# A Nanobody at the Tail of a Carrier Domain: Design Notebook

A proline near the end of the target's chain is the most distinctive feature of this site. It sits in a short loop just past the last helix, it is rigid and greasy, and four different side chains of the starting binder touch it. The target is a phosphopantetheine binding protein from Actinomycetes, the kind of small domain that carries chemical cargo on a flexible arm. The binder is a nanobody, a single antibody domain that grips with three loops, CDR1, CDR2 and CDR3.

All the structures here, and all the verdicts on binding, are computed by a structure prediction model; no assay has tested any of them.

Target sequence: MDDMLVSGSAPASSQDDLRRWLTARVADYLECPAEGIDPLVPLGEYGLDSVVALAVAGEIEDHLNVTLDSTVLWDHPSIDALARYLHPTD

Starting binder sequence: QVQLVESGGGLVQAGGTLKLSCAASGSIASILRLAWYRQAPGKQRELVASIYAYGATDYADSVKGRFTISKDNAENTLYLRMNSLKPEDTAVYYCKALELRYSGRYPYWGQGTQVTVSS

Folding the sequences together gives this model.
């Protein structure tokens, strides 16, 4: 029964898991190393353009099963801002 | 607009179990975050548990291992199963939905259901 993969491994994408996932996807799109991406730095500083921003937004929608405004990466332009917006804990 | 109605509260002895339900007026499958909060007399409202559209869950330390949040997308219902209840769990429990829309995140609250745990 794999749905009983023991605590901590199966269920939760914590906010940190979301940051790691976002970093990996953005790094892939920007063709740069994931460890070279600072989650606090606006992604535009890494050369993210509008085509990549729309592609990333689409992947986030599919991954999180939500609908996003096309401006989400402009409104929340860093990985940390995105993670806090999409995985609110308060 | 999402309407939320809680049910399943009541009086239970310490050590007992209750299952709360929160019926939503529409689809919950893509609601960003569904959550249970509680407010005991004289205290601030506190987060109890959250479940996100992508399956992640978070719990307050005080309820970990005793409470389980879940949802049924087909029934548009959020649940909170509360085991090993303590008098300290006595509170009004509120359902919250945080809907993600074009212009931001929109919270919707239920009216609450009373849970009373007698010693």
């Amino acid at each position: 029964m794999d749905d009983m993969l023991v605590s901590g491994s199966a269920p939760a994408s914590s906010q940190d898991d979301l940051r790691r996932w976002l970093t990996a996807r953005v790094a892939d799109y920007l063709e740069c190393p994931a460890e070279g991406i600072d989650p606090l730095v606006p992604l535009g500083e890494y050369g993210l353009d509008s085509v990549v921003a729309l592609a990333v937004a689409g992947e986030i929608e599919d991954h999180l099963n939500v609908t996003l405004d096309s401006t989400v990466l402009w409104d929340h332009p860093s990985i940390d801002a995105l993670a806090r917006y999409l995985h609110p804990t308060d | 607009q999402v309407q939320l109605v809680e049910s399943g509260g009541g009086l239970v002895q310490a050590g007992g179990t209750l299952k709360l339900s929160c019926a939503a007026s529409g689809s919950i499958a893509s609601i960003l975050r569904l959550a249970w909060y509680r407010q005991a007399p004289g205290k601030q409202r506190e987060l109890v548990a959250s479940i996100y559209a992508y399956g992640a869950t978070d719990y307050a330390d005080s309820v970990k291992g005793r409470f389980t949040i879940s949802k049924d997308n087909a029934e548009n219902t959020l649940y909170l199963r509360m085991n090993s209840l303590k008098p300290e769990d006595t509170a009004v429990y509120y359902c919250k939905a945080l809907e993600l829309r074009y212009s931001g995140r929109y919270p919707y609250w239920g009216q609450g259901t009373q849970v009373t745990v007698s010693s």

Residues are numbered sequentially along each chain as shown, not by an antibody scheme.

The proline is the target's P88, flanked by H87, T89 and D90. In the starting complex, the binder's L32 and R33 (CDR1), Y52 (CDR2) and L98 (CDR3) all pack against it. R33 also hydrogen-bonds to the backbone of P88 and D90, and framework Y37 reaches the backbone of D90. CDR2 covers H87 as well: Y52 and Y54 pack on it, while Y54 and D58 hydrogen-bond to it. Y54 also touches the target's S13 and L64. On the other side, the binder's L100 packs on V66 and Y85, R105 holds Y85, and Y102 rests on D69.

Each round tests its changes on the running best, which at first is the starting design.

## Round 1: Y54R

The change swaps a CDR2 tyrosine for arginine. The variant is predicted to bind worse, so the starting design remains the running best.

In the starting complex, Y54 packs on the target's S13, L64 and H87, and hydrogen-bonds to H87 and to the backbone of L86. The model offers no placement of the arginine variant that it trusts, so there are no new contacts to compare. A likely reason is that arginine gives up the aromatic ring and brings a positive charge to a spot that is partly greasy.

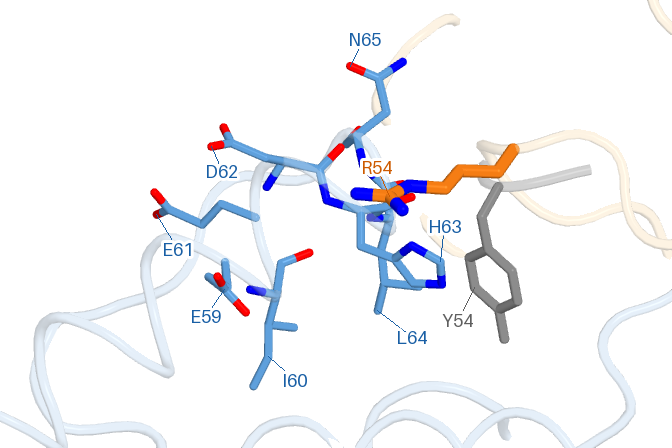
Y54R laid onto the earlier design's pose, with the old side chain in gray, the new one in orange and target residues including H63, L64 and N65 in blue. Dashes in these pictures mark polar contacts in a single prediction; only those that persist from model to model count as bonds in the text.

## Round 2: A29S, S30G, R105Q

Two changes fall in CDR1 and one in CDR3. Together they are predicted to bind better than the starting design, and all three are carried forward in a new running best.

A29 only grazes the target's N65, whereas S29 makes a hydrogen bond to it through its own backbone. Position 30 stays in light contact with N65 and V66, as serine or as glycine. R105 packs on Y85 and hydrogen-bonds to its backbone; Q105 keeps both contacts and adds packing on P88. Elsewhere, S103 gains contacts with D75 and H76, while D58 loses its hydrogen bond to H87 and Y102 its packing on D69.

Glutamine is polar enough to do arginine's job here without the charge, which may help. The three changes arrive together, though, so none can claim the gain.

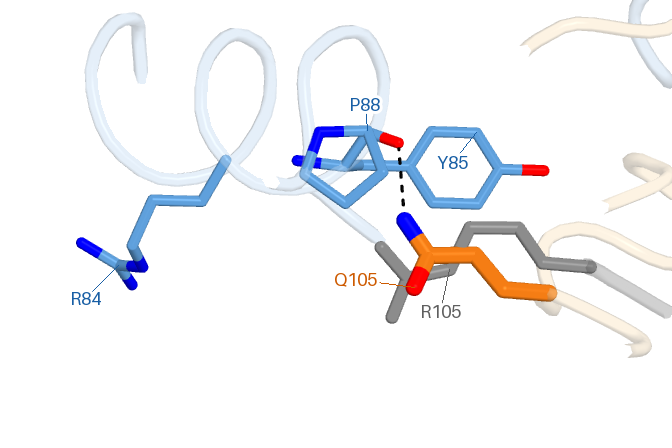
R105Q, shown with target residues R84, Y85 and P88.

## Round 3: L98F

A CDR3 leucine becomes phenylalanine, greasy for greasy but larger. The variant is predicted to bind far worse, and the running best stands.

L98 packs on the target's P88. With phenylalanine the model finds no arrangement it is sure of. The added bulk is the plainest suspect, since the greasy character is kept.

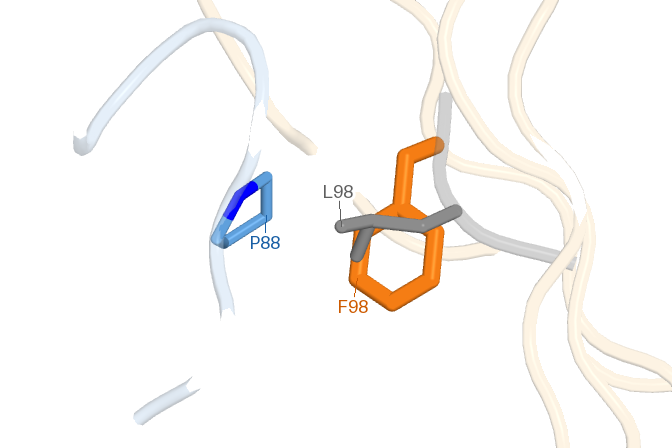
L98F, shown with target residue P88.

## Round 4: L32I, L98F, Y102I

This round repeats L98F and adds an isoleucine in CDR1 and another in CDR3. The trio is predicted to bind far worse, and nothing is carried forward.

In the running best, L32 packs on the target's L86 and P88, L98 packs on P88, and Y102 hydrogen-bonds to D69 through its backbone. None of these contacts can be followed into the variant, whose pose is too uncertain to read. L98F alone has already given a result this poor, so the round cannot show whether L32I or Y102I does harm of its own.

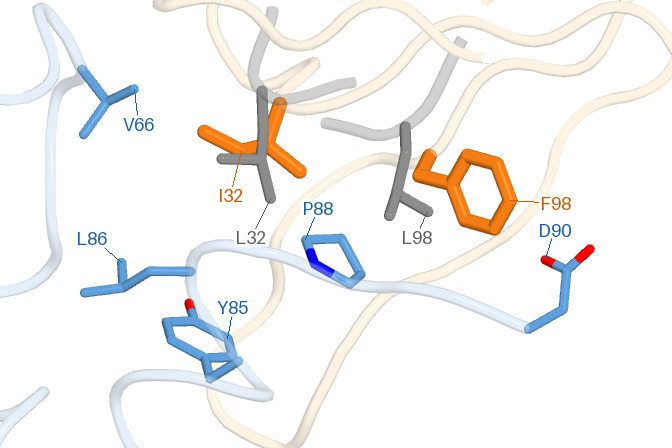
L32I and L98F, shown with target residues including Y85, L86 and P88.

## Round 5: R33N

A long, charged CDR1 arginine becomes a short, neutral asparagine. The prediction is far worse binding, and the running best keeps its arginine.

R33 lies along the target's tail, packing on P88 and T89 and hydrogen-bonding to the backbone of D90. No dependable pose emerges for N33. Asparagine can still form hydrogen bonds, but it is much shorter, so it probably cannot span the same stretch of tail.

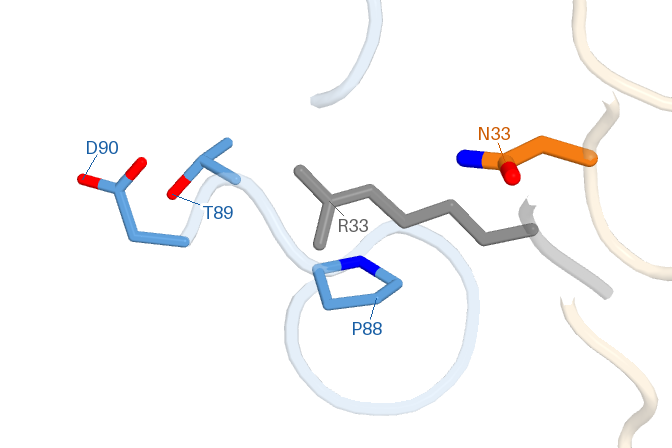
R33N, shown with target residues P88, T89 and D90.

## Round 6: Y54L

Position 54 is tested again, this time with a greasy side chain. The variant is predicted to bind far worse, and Y54 stays.

In the running best, Y54 packs on L64 and H87 and hydrogen-bonds to H87. Leucine could in principle still pack on the target's L64, but its side chain cannot hydrogen-bond to H87. That loss may matter, although the model settles on no clear pose that would confirm it.

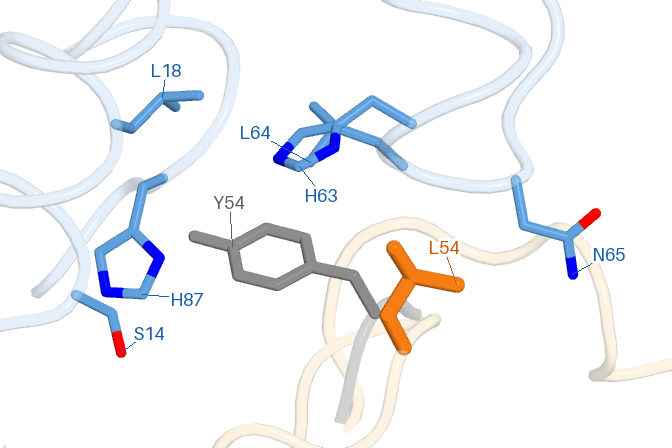
Y54L laid onto the earlier design's pose, with target residues including L64 and H87.

## Round 7: A53L

Next door in CDR2, a small alanine becomes leucine. This is predicted to bind far worse, so the running best is unchanged.

A53 makes only light contact with the target's L64, N65 and V66. A residue that touches so little might look free to grow, yet the model cannot place the leucine variant with confidence. The likely reading is that the space here is tight and leucine is too big for it.

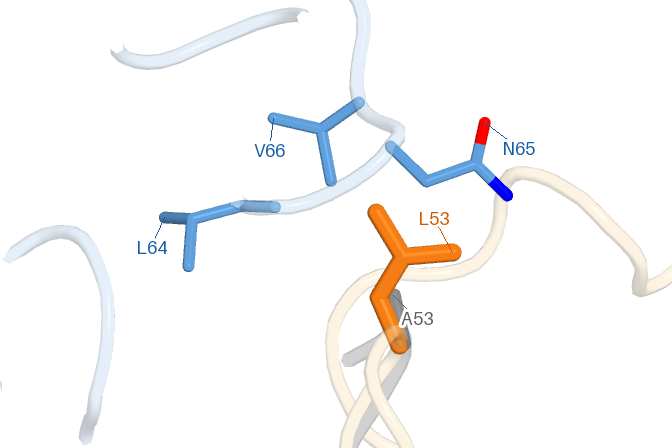
A53L laid onto the earlier design's pose, with target residues L64, N65 and V66.

## Round 8: Y54D, D58N, L100P

Two changes fall in CDR2 and one in CDR3. The combination is predicted to bind far worse, and none of it is kept.

Before the changes, Y54 packs on L64 and H87 and hydrogen-bonds to H87, D58 sits near H87 with little contact, and L100 packs on Y85. The variant has no trustworthy pose. Proline stiffens a loop and could disturb CDR3, while aspartate strips the ring from position 54. Either could be enough, and the round does not separate them.

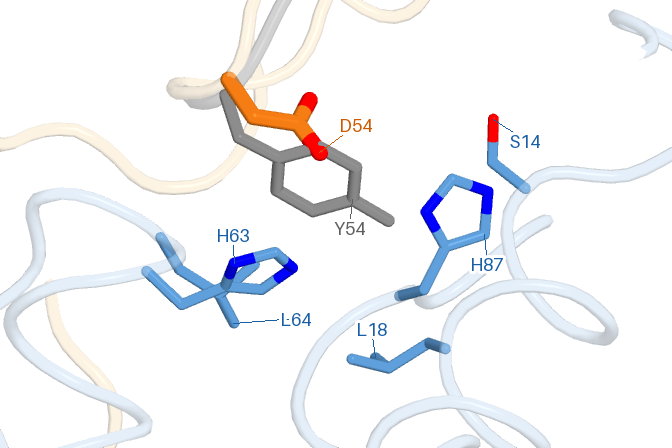
Y54D laid onto the earlier design's pose, with target residues including L64 and H87.

## Round 9: L32I, R33Y, Y54R

Three positions seen before change at once. The result is predicted to bind far worse, and the running best holds.

L32 packs on the target's L86 and P88, R33 on P88 and T89 with a hydrogen bond to the backbone of D90, and Y54 on L64 and H87. Again the model commits to no pose. Y54R has already done poorly alone in the starting design, and R33Y removes a positive charge beside the tail, but the blame cannot be divided among the three.

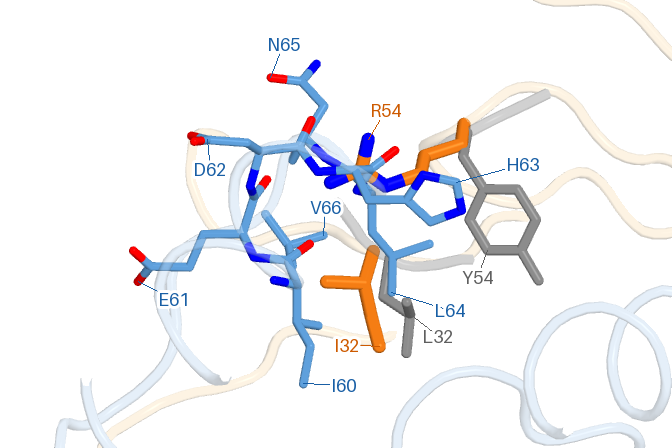
Y54R and L32I laid onto the earlier design's pose, with target residues including H63, L64 and V66.

## Round 10: L32T

Here L32 changes alone, to the smaller and more polar threonine. The variant is predicted to bind far worse, and leucine remains.

L32 packs on the target's L86 and P88, both greasy. Threonine offers less greasy surface to cover them, which probably explains the drop, though no confident new pose is available to check.

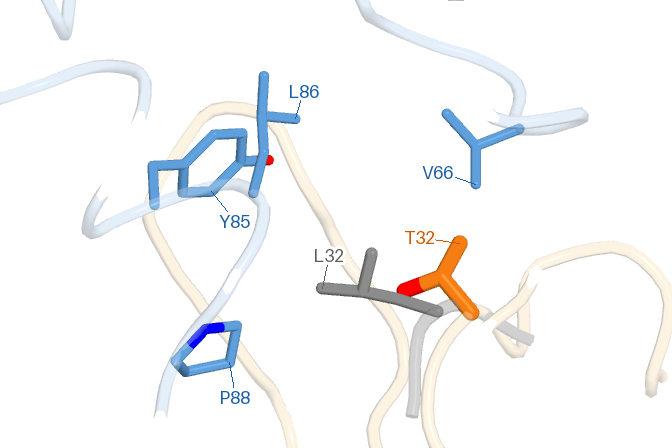
L32T laid onto the earlier design's pose, with target residues including L86 and P88.

## Round 11: L98R

Position 98 returns, now as arginine. The predicted binding is far worse, and the running best stays put.

L98 packs on P88, a contact that asks for a greasy partner. Arginine is both longer and charged, and the model cannot settle where the variant sits. Together with L98F, this suggests that the position tolerates neither extra bulk nor, perhaps, charge.

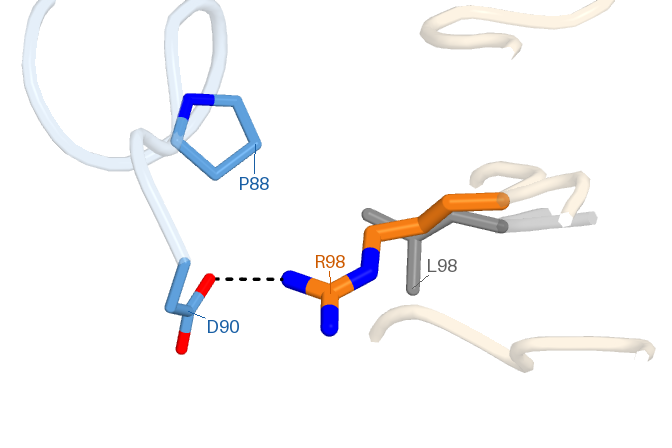
L98R, shown with target residues P88 and D90.

## Round 12: Y52E

A CDR2 tyrosine becomes glutamate. This variant is predicted to bind far worse, and Y52 is retained.

Y52 packs on the target's H87 and P88 and hydrogen-bonds to the backbone of P88. Glutamate has no ring to lay against the proline and brings a negative charge, so the loss of aromatic packing is a reasonable explanation. The variant's own pose is too unsure to add detail.

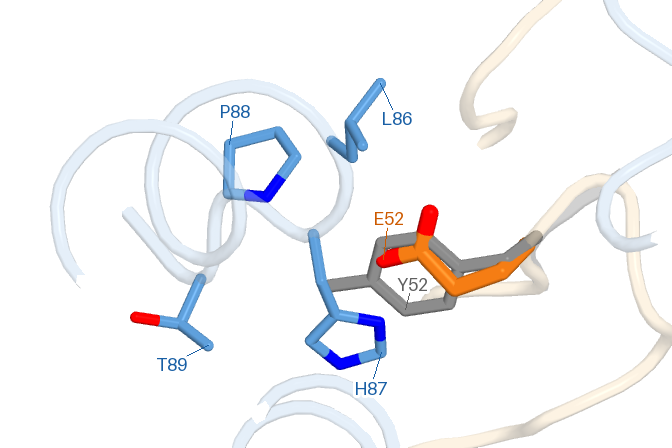
Y52E laid onto the earlier design's pose, with target residues L86, H87, P88 and T89.

## Round 13: L100W, G104W, Q105V

Three CDR3 residues change, two of them to bulky tryptophan. The set is predicted to bind far worse, and the running best survives intact.

All three positions meet the target's Y85: L100 packs on it, G104 hydrogen-bonds to it through its backbone, and Q105 packs on it while hydrogen-bonding to its backbone. No reliable pose shows what replaces these contacts. Two tryptophans add a lot of bulk around one tyrosine, and valine's side chain cannot hydrogen-bond as glutamine's does, but the separate effects stay unknown.

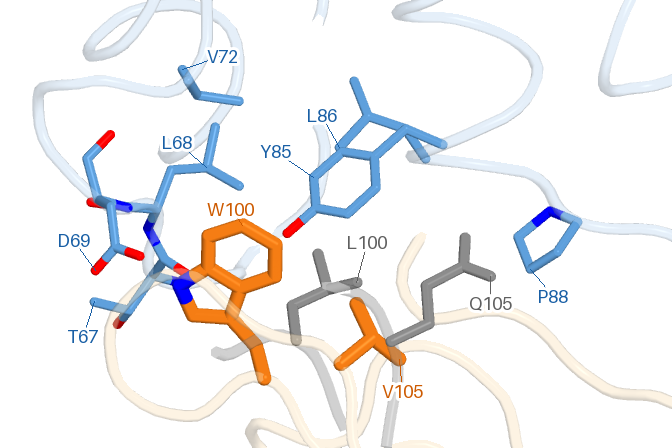
L100W and Q105V laid onto the earlier design's pose, with target residues including Y85 and P88.

## Round 14: G30N

One CDR1 glycine, itself introduced in round 2, becomes asparagine. The variant is predicted to bind far better, and N30 joins the running best.

G30 merely brushes the target's N65 and V66. N30 packs on T67 and hydrogen-bonds to its backbone. Other contacts shift too: R33 now bonds to the backbone of P88, and Y52 and D58 each hydrogen-bond to H87, while the S103 contacts with D75 and H76 disappear. Since this is the only change, the gain belongs to it, probably because a polar side chain now reaches a loop that glycine, having none, could not.

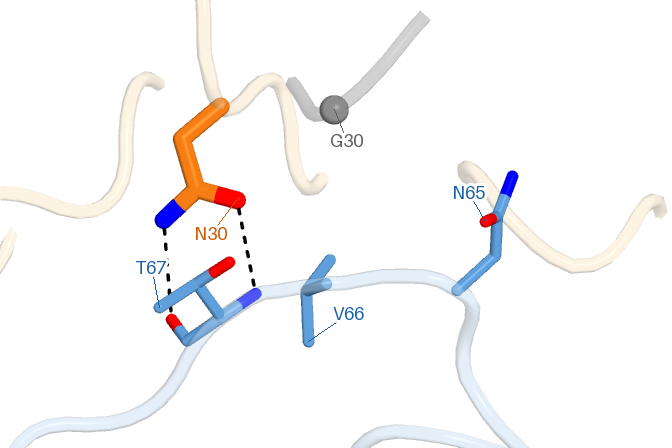
G30N, shown with target residues N65, V66 and T67.

## Round 15: A56I, D58N, G104D

Two CDR2 positions and one in CDR3 change together. They are predicted to bind far worse, and all three are dropped.

A56 lightly touches the target's S14 and H87, D58 hydrogen-bonds to both, and G104 skims Y85. The model has no firm pose for the variant. Isoleucine adds bulk at a small residue, and asparagine removes a negative charge beside H87. Any of the three might be responsible.

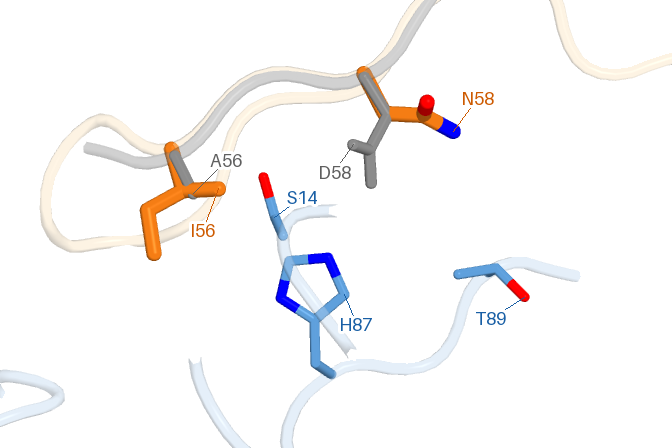
A56I and D58N laid onto the earlier design's pose, with target residues S14, H87 and T89.

## Round 16: Y54S

Position 54 changes once more, from tyrosine to small, polar serine. The variant is predicted to bind better, and S54 enters the running best.

Y54 packs on L64 and hydrogen-bonds to H87. S54 gives up the H87 bond but still packs on L64, and the two residues now hydrogen-bond backbone to backbone. Nearby, A53 gains packing on N65. A small side chain may let this part of CDR2 sit closer to the target, though the contacts alone do not settle why that outweighs the lost bond.

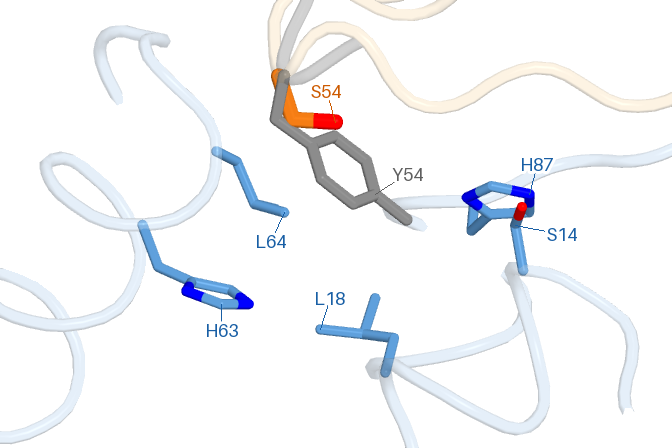
Y54S, shown with target residues including L64 and H87.

## The final design

The overall best is the design from round 16, which differs from the start by A29S, S30N, Y54S and R105Q. It is predicted to bind far better than the starting design, with moderate confidence in its interface.

Final binder sequence: QVQLVESGGGLVQAGGTLKLSCAASGSISNILRLAWYRQAPGKQRELVASIYASGATDYADSVKGRFTISKDNAENTLYLRMNSLKPEDTAVYYCKALELRYSGQYPYWGQGTQVTVSS

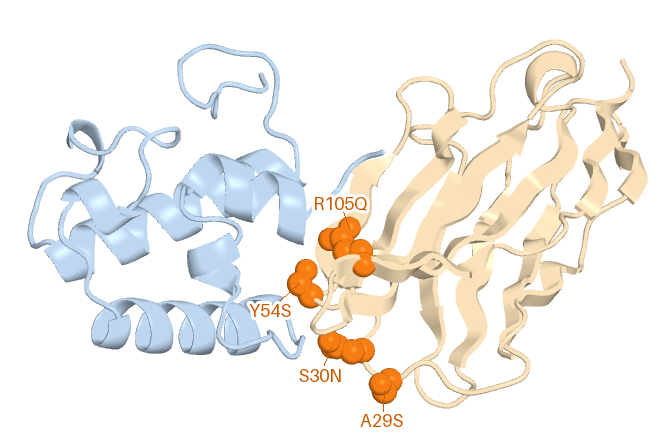
The whole final complex, with the target in pale blue, the binder in pale orange and the side chains that differ from the start as orange spheres.

## What this target wants from a binder

The predictions favor a binder that holds the target's tail with a mix of greasy and polar side chains. At position 32 they favor leucine, which covers L86 and P88; polar threonine fares far worse. At 33 they favor arginine, long enough to pack on P88 and T89 while bonding to the tail's backbone. At 52 they favor tyrosine, which packs on H87 and bonds to the backbone of P88.

Position 30 wants a polar side chain that can reach T67, and asparagine is the clearest single gain. Position 54 does best with small, uncharged serine beside L64; arginine and leucine both do worse than tyrosine there. Its neighbor A53 should stay small.

In CDR3, the predictions favor keeping L98, even though it is not among the final design's main contacts, since both phenylalanine and arginine cost a great deal. Q105 bonds to the backbone of Y85, and L100 packs on V66 and Y85. Keeping both is sensible, but their replacements were tested only in groups, so the evidence is weaker. The same caution applies to D58, which hydrogen-bonds to S14 and H87.

What to avoid, on these predictions, is bulk at 53 or 98, lost greasy cover at 32, a short side chain at 33, and a negative charge in place of the ring at 52.